Eighteen is avoided here.

Designing a nanobody against a corrinoid adenosyltransferase

The target, a corrinoid adenosyltransferase from Micrococcales: MNELGYTHSGDSGQTDFGGHGTIPKTDVRVVAYAECDAANASIAVTLAGGALPPQLVATLVSVQNDLFDLATDLSIPFNSPTPAKARIIPGHTERIERAIEHFEQEAGDLSGMLLPGGTLAGALLYQARSVVRRAEVAIWRAVEEHPDTVNIECARYMNRVSGLLFVMARGANAEHGDVLWVPESSVSMPAEPVEETGGESH

The starting nanobody, numbered sequentially along its chain: QVQLVESGGGLVQAGGSLRLSCAASRSDVTLSVMGWYRQAPGKQRELVADILRSGVTIYADSVKGRFTIARDNAKNTAYLQMNSLKPEDTAVYYCNAELAEREWGGLWGQGTQVTVSS

Folding the sequences together gives this model.
Amino acid sequence: MNELGYTHSGDSGQTDFGGHGTIPKTDVRVVAYAECDAANASIAVTLAGGALPPQLVATLVSVQNDLFDLATDLSIPFNSPTPAKARIIPGHTERIERAIEHFEQEAGDLSGMLLPGGTLAGALLYQARSVVRRAEVAIWRAVEEHPDTVNIECARYMNRVSGLLFVMARGANAEHGDVLWVPESSVSMPAEPVEETGGESH
Amino acid sequence: QVQLVESGGGLVQAGGSLRLSCAASRSDVTLSVMGWYRQAPGKQRELVADILRSGVTIYADSVKGRFTIARDNAKNTAYLQMNSLKPEDTAVYYCNAELAEREWGGLWGQGTQVTVSS
Repeated sequence: MNELGYTHSGDSGQTDFGGHGTIPKTDVRVVAYAECDAANASIAVTLAGGALPPQLVATLVSVQNDLFDLATDLSIPFNSPTPAKARIIPGHTERIERAIEHFEQEAGDLSGMLLPGGTLAGALLYQARSVVRRAEVAIWRAVEEHPDTVNIECARYMNRVSGLLFVMARGANAEHGDVLWVPESSVSMPAEPVEETGGESH
Repeated sequence: QVQLVESGGGLVQAGGSLRLSCAASRSDVTLSVMGWYRQAPGKQRELVADILRSGVTIYADSVKGRFTIARDNAKNTAYLQMNSLKPEDTAVYYCNAELAEREWGGLWGQGTQVTVSS
């Protein structure tokens, strides 16, 4: 019974987290769940705004469905004797690896470290990748603290999705071109650009 | 480019022991986890053991108490000590590692055969 009759458990800094019971909202497993939700939403934004080719759209929608499975997995103790409605298994990760191989063929050779950006589609894909990587970190922390009850395959899956979004972003920027990182360029003094109008030449 | 170099494996009698090793070709990358999966003919690949950089270990129920995983973070190397081997442990064992921090993706070894005869 709550003290106020109408006060929900969420008002006390606690949450009912599936088969793990009532735990603090700051628990690493609750954080991982929330970050997975954010990652899925960032993919939704990419789908809505990116004008992506049908093959990318189909793949990303399948990832969104997998992220619901992943969130469900996080909410059910991995050592539960009761069968879970959904679990992330190596098969999920293997499908992403095959997608990476497919899209990587269209991205060309990588000659260095890249800055995020490019076309709208490319920029949205890089942004989604950043949110996915943050979710991955949160899941690794959850595995670290709860190795018997948090499925490590969830972390592996997210690591692969970040790779998928990287290769997709590169593909979206194929005509724009990749923007390479140049270490310390803002504090280095390379030769100045040559002006077209015949000013100084460097 | 990072590769996993595997060693160990072979044929052993039931009740015997084997030790697998797996080393990354570079020590300047961060690996969040190293471990082994195994695959017997006609079966799906299954997790055997994982070890995180912190030393936290995860084992499949079928190997708990018989297998021990350890890692040396400075060398990016993992070891799997397999004791009290049973015929059902017969499989190809694949080393796996996950890149972390500024990298992403998984690394897989080429696999090594472990055969346990009765």

Every structure and every effect on binding described here is a computed prediction, not a measurement.

The first trial pairs V56M with L99F. Val56, in the binder's CDR2, rests on the target's Pro147, and the backbone of Leu99, in CDR3, hydrogen-bonds to the target's Asn159. Would the pair be a step backward?

Prediction: Yes, binding worsens sharply. No reliable bound arrangement emerges. Either larger side chain might be hard to accommodate, but the trial cannot separate them. The starting design remains the parent sequence.

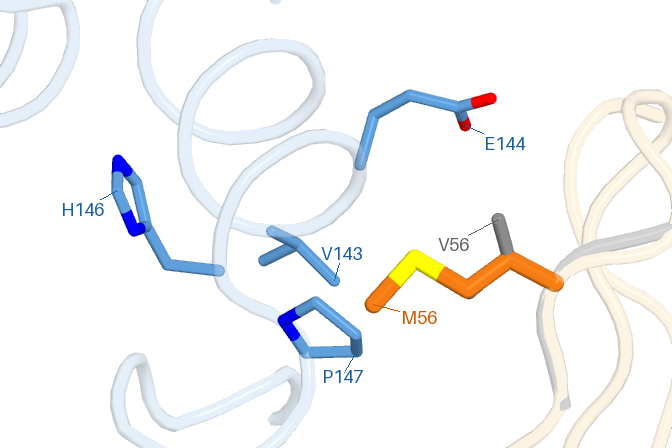
V56M overlaid on the parent's pose near the target's Val143, Glu144, His146 and Pro147, with the old side chain gray, the new one orange and target residues blue. In every panel, a dashed line is a polar contact in that particular model; the description keeps to bonds found in a majority of the models.

Arg102 in CDR3 only grazes the target's Met113, Arg133 and Trp181. If we were thinking of ordering the R102G variant, should we expect it to bind better or worse?

Prediction: Worse, so it is set aside. Gly102 still grazes Arg133, but the binder loses Ser32's contact with the target's Trp140 and the backbone hydrogen bonds of Leu99 and Glu101. Glycine may leave the loop too flexible.

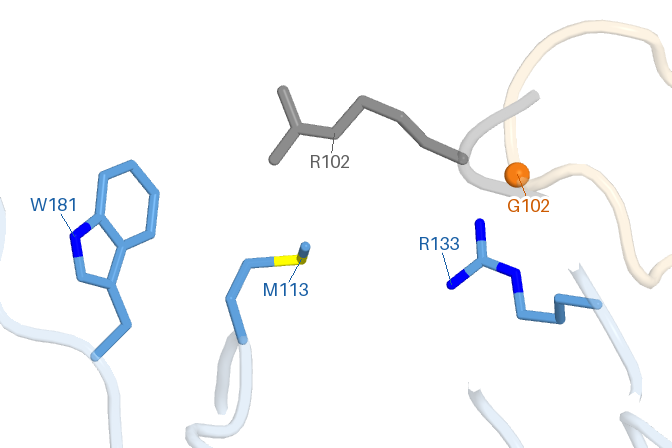
R102G with the target's Met113, Arg133 and Trp181.

Asp50 in CDR2 lies against the target's Ile152 and forms a salt bridge with its Arg156. What happens to binding when the binder carries D50S?

Prediction: Binding probably improves, and this becomes the parent sequence. Ser50 only brushes Ile152. The salt bridge goes, as do the hydrogen bonds from the binder's Tyr37 and Asn96 to Arg156 and Ser32's packing, while Tyr37 gains packing on the target's Glu153. These contacts hardly explain the gain; perhaps burying a charge beside Ile152 costs more than the bridge repays.

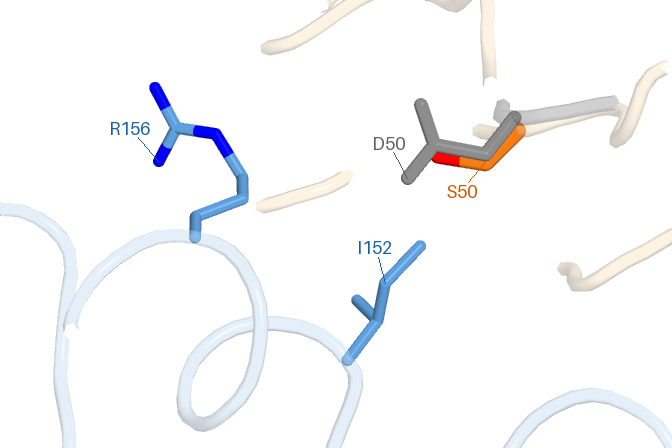
D50S with the target's Ile152 and Arg156.

Now take S32K, V33A and E101Y together. In CDR1, Ser32 skims the target's Trp140 and Val33 sits against it; in CDR3, Glu101 makes a backbone hydrogen bond to the target's Arg133. Is binding gained or reduced?

Prediction: Gained, and all three are carried forward. Lys32, Ala33 and the binder's Leu52 all pack on Trp140, Tyr101 keeps the backbone bond, and Tyr37 and Asn96 recover their bonds to the target's Arg156. A snugger fit around the tryptophan is plausible, though no single replacement can be credited.

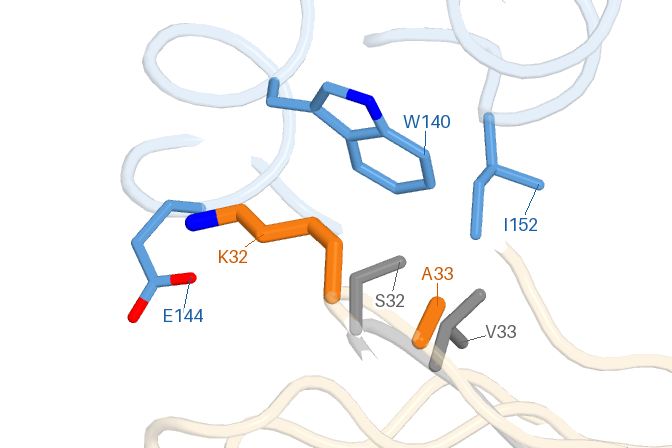
V33A and S32K with the target's Trp140, Glu144 and Ile152.

Ile58 in CDR2 touches both Pro147 and Ile152 of the target. Relative to the parent sequence, is the I58V variant a tighter or a looser binder?

Prediction: Much looser, and it is dropped. Val58 reaches only Pro147. Although Ser50 gains a hydrogen bond to the target's Arg156, the binder's Leu99, Trp104 and Trp108 each lose a contact. Isoleucine's extra carbon seems to help seat the whole binder.

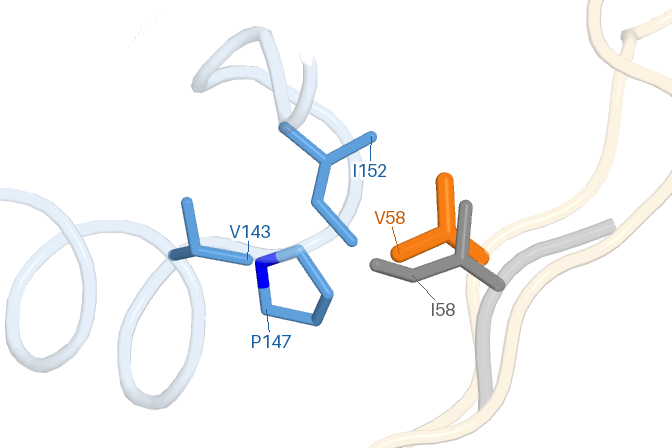
I58V with the target's Val143, Pro147 and Ile152.

Leu99 in CDR3 holds the target's Asn159 through its backbone. Would L99E set the binder back?

Prediction: No, it is more like standing still, and the parent sequence is kept. Glu99 loses the hydrogen bond and merely grazes Asn159, which suggests that neither the bond nor leucine itself is essential.

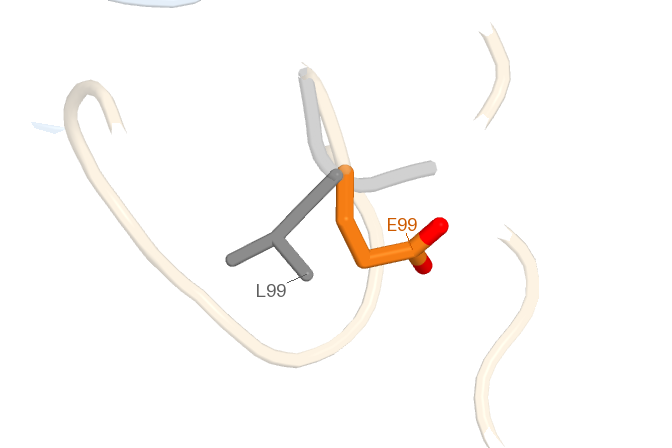
L99E, with no target residue close enough to be drawn.

Consider L52A, L99F and Y101W. Leu52 in CDR2 lies on the target's Trp140 and Glu144, while the backbones of Leu99 and Tyr101 bond to its Asn159 and Arg133. Would this variant bind better or worse than its parent?

Prediction: Far worse, with no dependable pose, so none is kept. Alanine may leave a gap beside Trp140, but L99F has already appeared in one large loss, and the cause is unresolved.

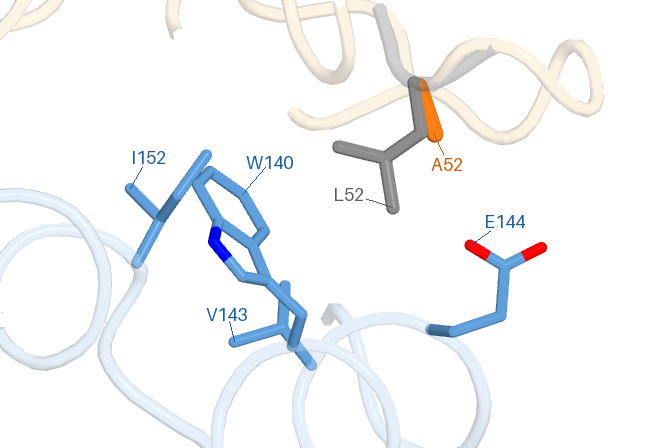
L52A overlaid on the parent's pose, with the target's Trp140, Val143, Glu144 and Ile152.

The next trial combines L52N, at that same contact with Trp140 and Glu144, and G106A in CDR3, where glycine lightly touches the target's Asn159 and Arg160. What happens to binding?

Prediction: It probably deteriorates severely, and the pair is discarded. The binder cannot be placed with confidence. Polar asparagine may be a poor partner for the tryptophan ring, or position 106 may need glycine's backbone freedom.

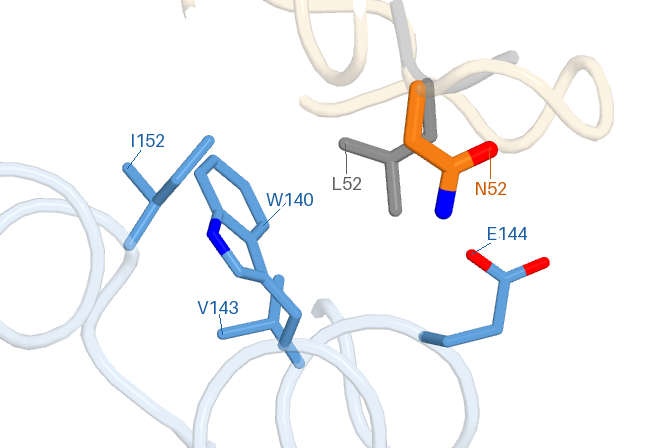
L52N overlaid on the parent's pose, with the target's Trp140, Val143, Glu144 and Ile152.

Ile58 spans the target's Pro147 and Ile152, and Gly106 sits at the edge of its Asn159 and Arg160. Is binding gained or reduced with I58L and G106K?

Prediction: Greatly reduced, and the parent sequence stands. No convincing complex forms. Leucine branches differently from isoleucine, and lysine would bring positive charge near the target's arginines; either could be responsible.

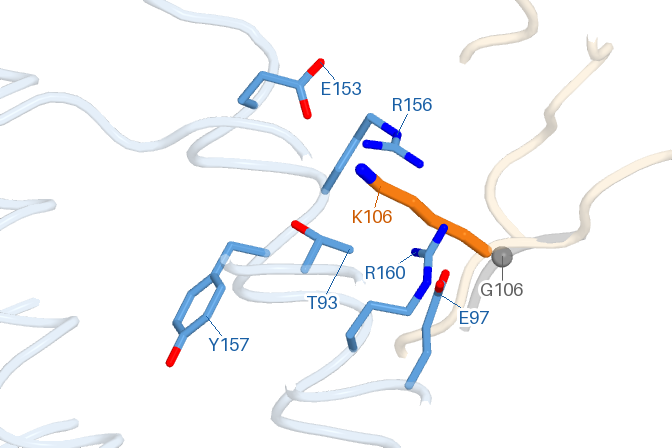
G106K overlaid on the parent's pose, with target residues including Glu97, Arg156 and Arg160.

Return to Leu99 and its backbone bond to the target's Asn159. Is the L99Y variant tighter or looser?

Prediction: Much looser, so leucine stays. Tyr99 only brushes Asn159, but so did glutamate, at no apparent cost. The contacts do not explain the difference. A bulky ring may disturb the shape of CDR3, which would also fit both L99F results.

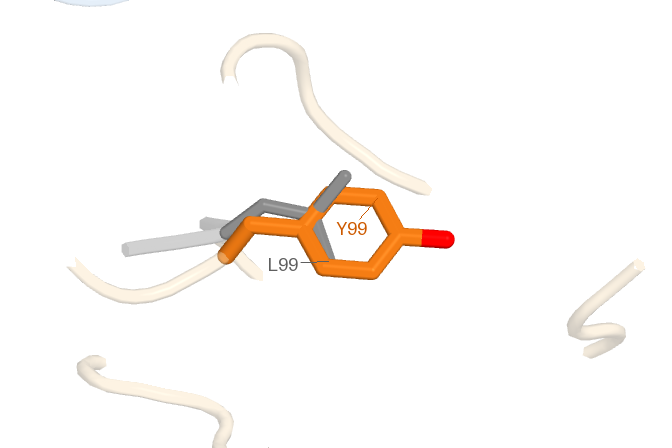
L99Y, with no target residue near enough to be shown.

Ser54 in CDR2 hydrogen-bonds to the target's Glu144, and Gly106 skims its Asn159 and Arg160. Would S54G with G106E be a step backward?

Prediction: Yes, a large one, and neither is retained. The pose becomes uncertain. Glycine lacks serine's hydroxyl, and glutamate may crowd position 106. Every replacement of Gly106 has accompanied a large loss, though never on its own.

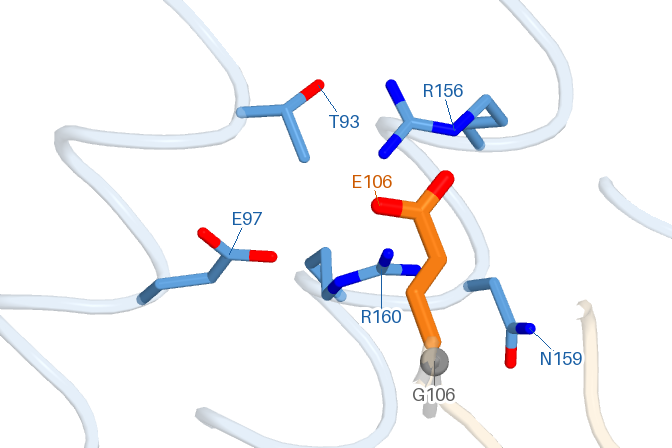
G106E overlaid on the parent's pose, with target residues including Arg156, Asn159 and Arg160.

Suppose we could order a variant carrying I58E and G105R. Ile58 covers the target's Pro147 and Ile152, and Gly105 in CDR3 makes a backbone hydrogen bond to its Asn159. Should we expect better or worse binding?

Prediction: Far worse, with no trustworthy pose, and the parent sequence is unchanged. Charge on a hydrophobic patch is a likely cost, as is a long side chain where the loop runs close to the target.

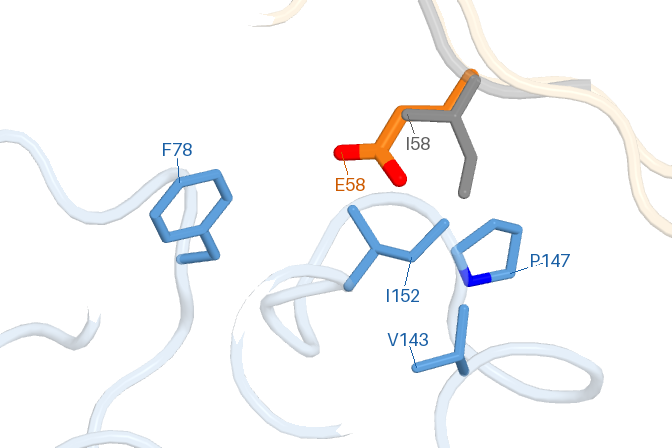
I58E overlaid on the parent's pose, with the target's Phe78, Val143, Pro147 and Ile152.

Now try E98I, L99R and R102K, all in CDR3. Glu98 packs on the target's Trp140 and Arg156, forms salt bridges with Arg156 and Arg160, and hydrogen-bonds to Asn159. Leu99's backbone also bonds to Asn159, and Arg102 grazes the target's Arg133. What becomes of binding?

Prediction: It probably falls steeply, and the set is rejected. The binder shifts. Ile98 keeps the packing but none of the polar contacts, Arg99 has no stable partner, and Lys102 gains a backbone bond to Arg133 as Tyr101 loses one. New contacts with the target's Glu136 and Phe166 do not compensate. Removing an acid and adding a base plausibly suits this arginine-rich surface poorly.

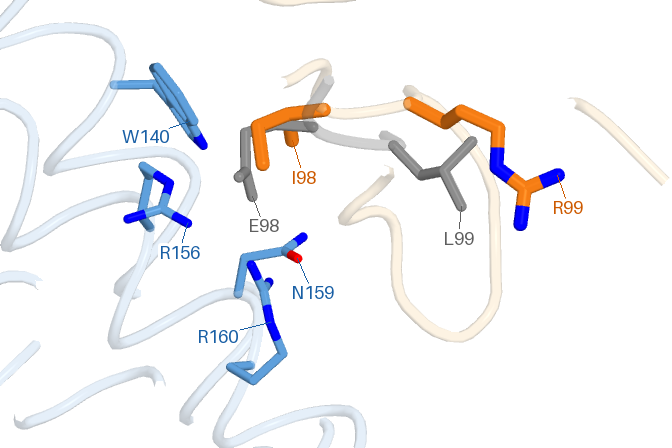
E98I and L99R with the target's Trp140, Arg156, Asn159 and Arg160.

In CDR3, Arg102 lightly touches the target's Arg133, and Trp104 lies on its Ile100, Gly163 and Phe166. Is binding gained or reduced with R102P and W104E?

Prediction: Gained, and both enter the parent sequence. Glu104 forms salt bridges with the target's Arg129 and Arg133, and both packs on and hydrogen-bonds to its Ser162. Pro102 makes a backbone bond to Arg133, while Leu99 and Tyr101 lose their backbone bonds. Tyr101 now packs on the target's Arg133 and Val137, and Lys32 pairs with its Glu144. Better charge matching and a stiffer loop may both contribute.

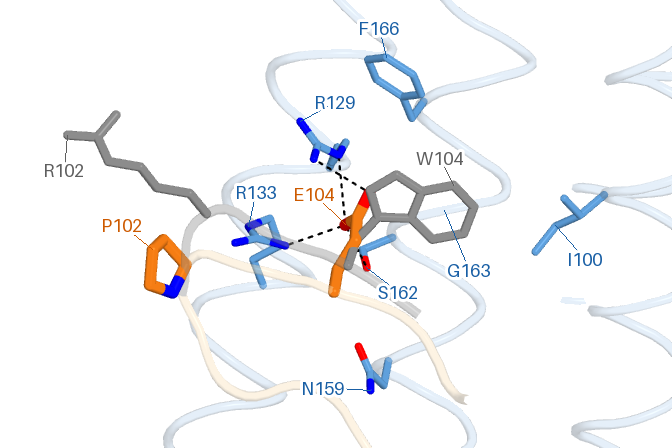
W104E and R102P with target residues including Arg129, Arg133, Ser162 and Phe166.

Tyr101 in CDR3 rests on the target's Arg133 and Val137. Is the Y101I variant tighter or looser?

Prediction: Neither; affinity roughly matches the parent's, and tyrosine stays. Ile101 touches only Arg133, while Leu99 regains its bond to the target's Asn159. An aromatic ring seems optional here.

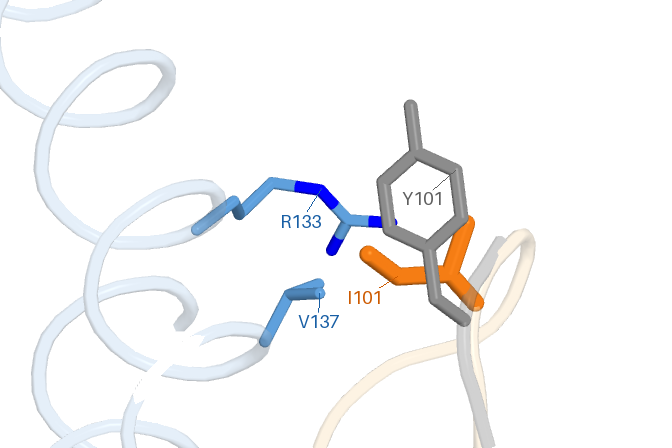
Y101I with the target's Arg133 and Val137.

Leu52 in CDR2 nestles against the target's Trp140 and Glu144. Would L52F be a step backward?

Prediction: Yes, binding worsens greatly, and leucine is kept. No credible pose remains after this single replacement. Together with the alanine and asparagine variants, it suggests a space closely fitted to leucine.

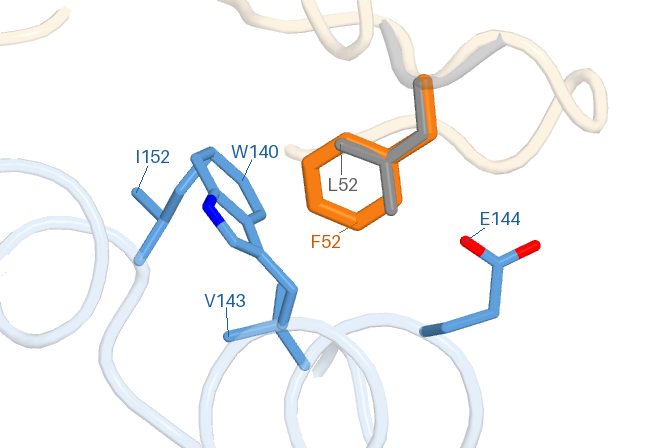
L52F overlaid on the parent's pose, with the target's Trp140, Val143, Glu144 and Ile152.

Ser50 in CDR2 just reaches the target's Ile152. Would an S50G variant bind better or worse?

Prediction: Worse, so serine remains. Gly50 makes no lasting contact with the target. Since serine outperforms both aspartate and glycine, a small neutral side chain may fill the space or steady the strand without burying a charge.

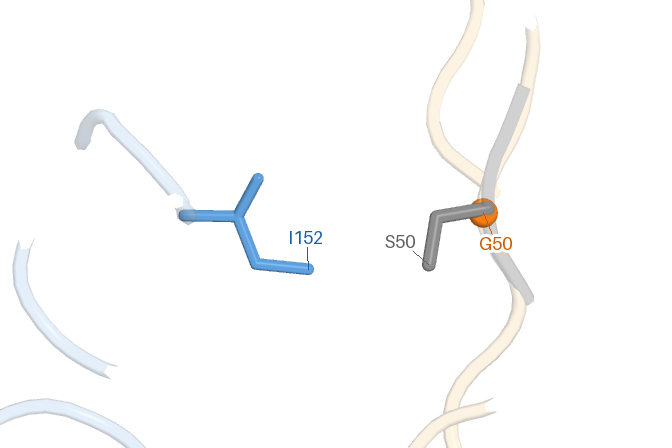
S50G with the target's Ile152.

Take E98L, E104P and G105L in CDR3. Glu98 bridges the target's Arg156 and Arg160 and contacts its Trp140 and Asn159. Glu104 engages the target's Arg129, Arg133 and Ser162, and Gly105's backbone bonds to Asn159. What happens to binding?

Prediction: It probably collapses, and none is adopted. No well-defined complex results. Losing both acids is a likely cause, though proline and leucine could also distort the loop.

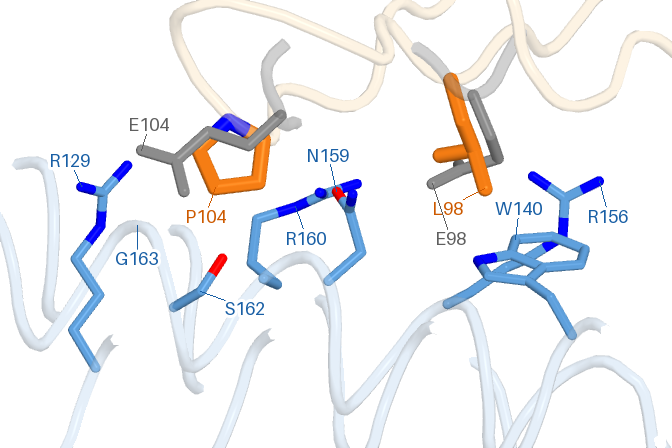
E104P and E98L overlaid on the parent's pose, with target residues including Arg129, Trp140, Arg156 and Arg160.

The best design overall carries S32K, V33A, D50S, E101Y, R102P and W104E. It is predicted to bind far better than the starting nanobody, with a confidently modelled interface.

Its sequence: QVQLVESGGGLVQAGGSLRLSCAASRSDVTLKAMGWYRQAPGKQRELVASILRSGVTIYADSVKGRFTIARDNAKNTAYLQMNSLKPEDTAVYYCNAELAYPEEGGLWGQGTQVTVSS

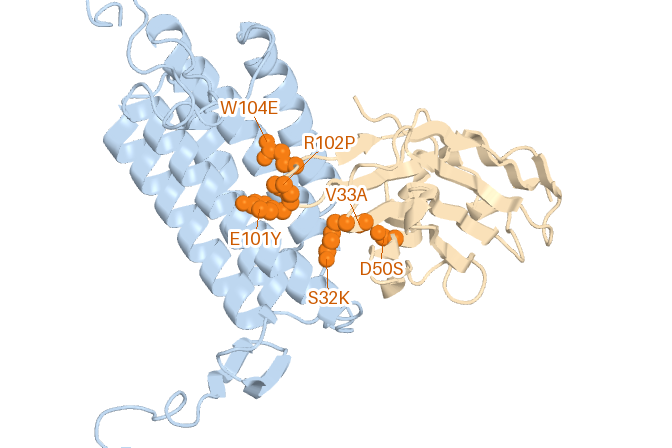
The final complex, with the target pale blue, the binder pale orange and side chains that differ from the start as orange spheres.

What, then, does this target want? The predictions favor acids facing its helical arginines: the binder's Glu98 for Arg156 and Arg160, and Glu104 for Arg129 and Arg133, although neither position was changed alone. The binder's Tyr37, Asn96 and Trp108 also gather around Arg156. Yet an acid is not welcome everywhere, since position 50 does best with serine.

They also favor closely fitted packing, with the binder's Lys32, Ala33 and Leu52 on the target's Trp140, and Val56 and Ile58 on its Pro147, Ile58 also reaching Ile152. Lys32 and Ser54 supply polar partners for the target's Glu144. In CDR3, the favored design has proline at 102 and glycines at 105 and 106, while 99 tolerates glutamate and 101 tolerates isoleucine. The predictions argue against enlarging Leu52, shortening Ile58, placing an aromatic ring at 99, or putting glycine at 50 or 102, and, less directly, against removing either glutamate or adding side chains at 105 and 106.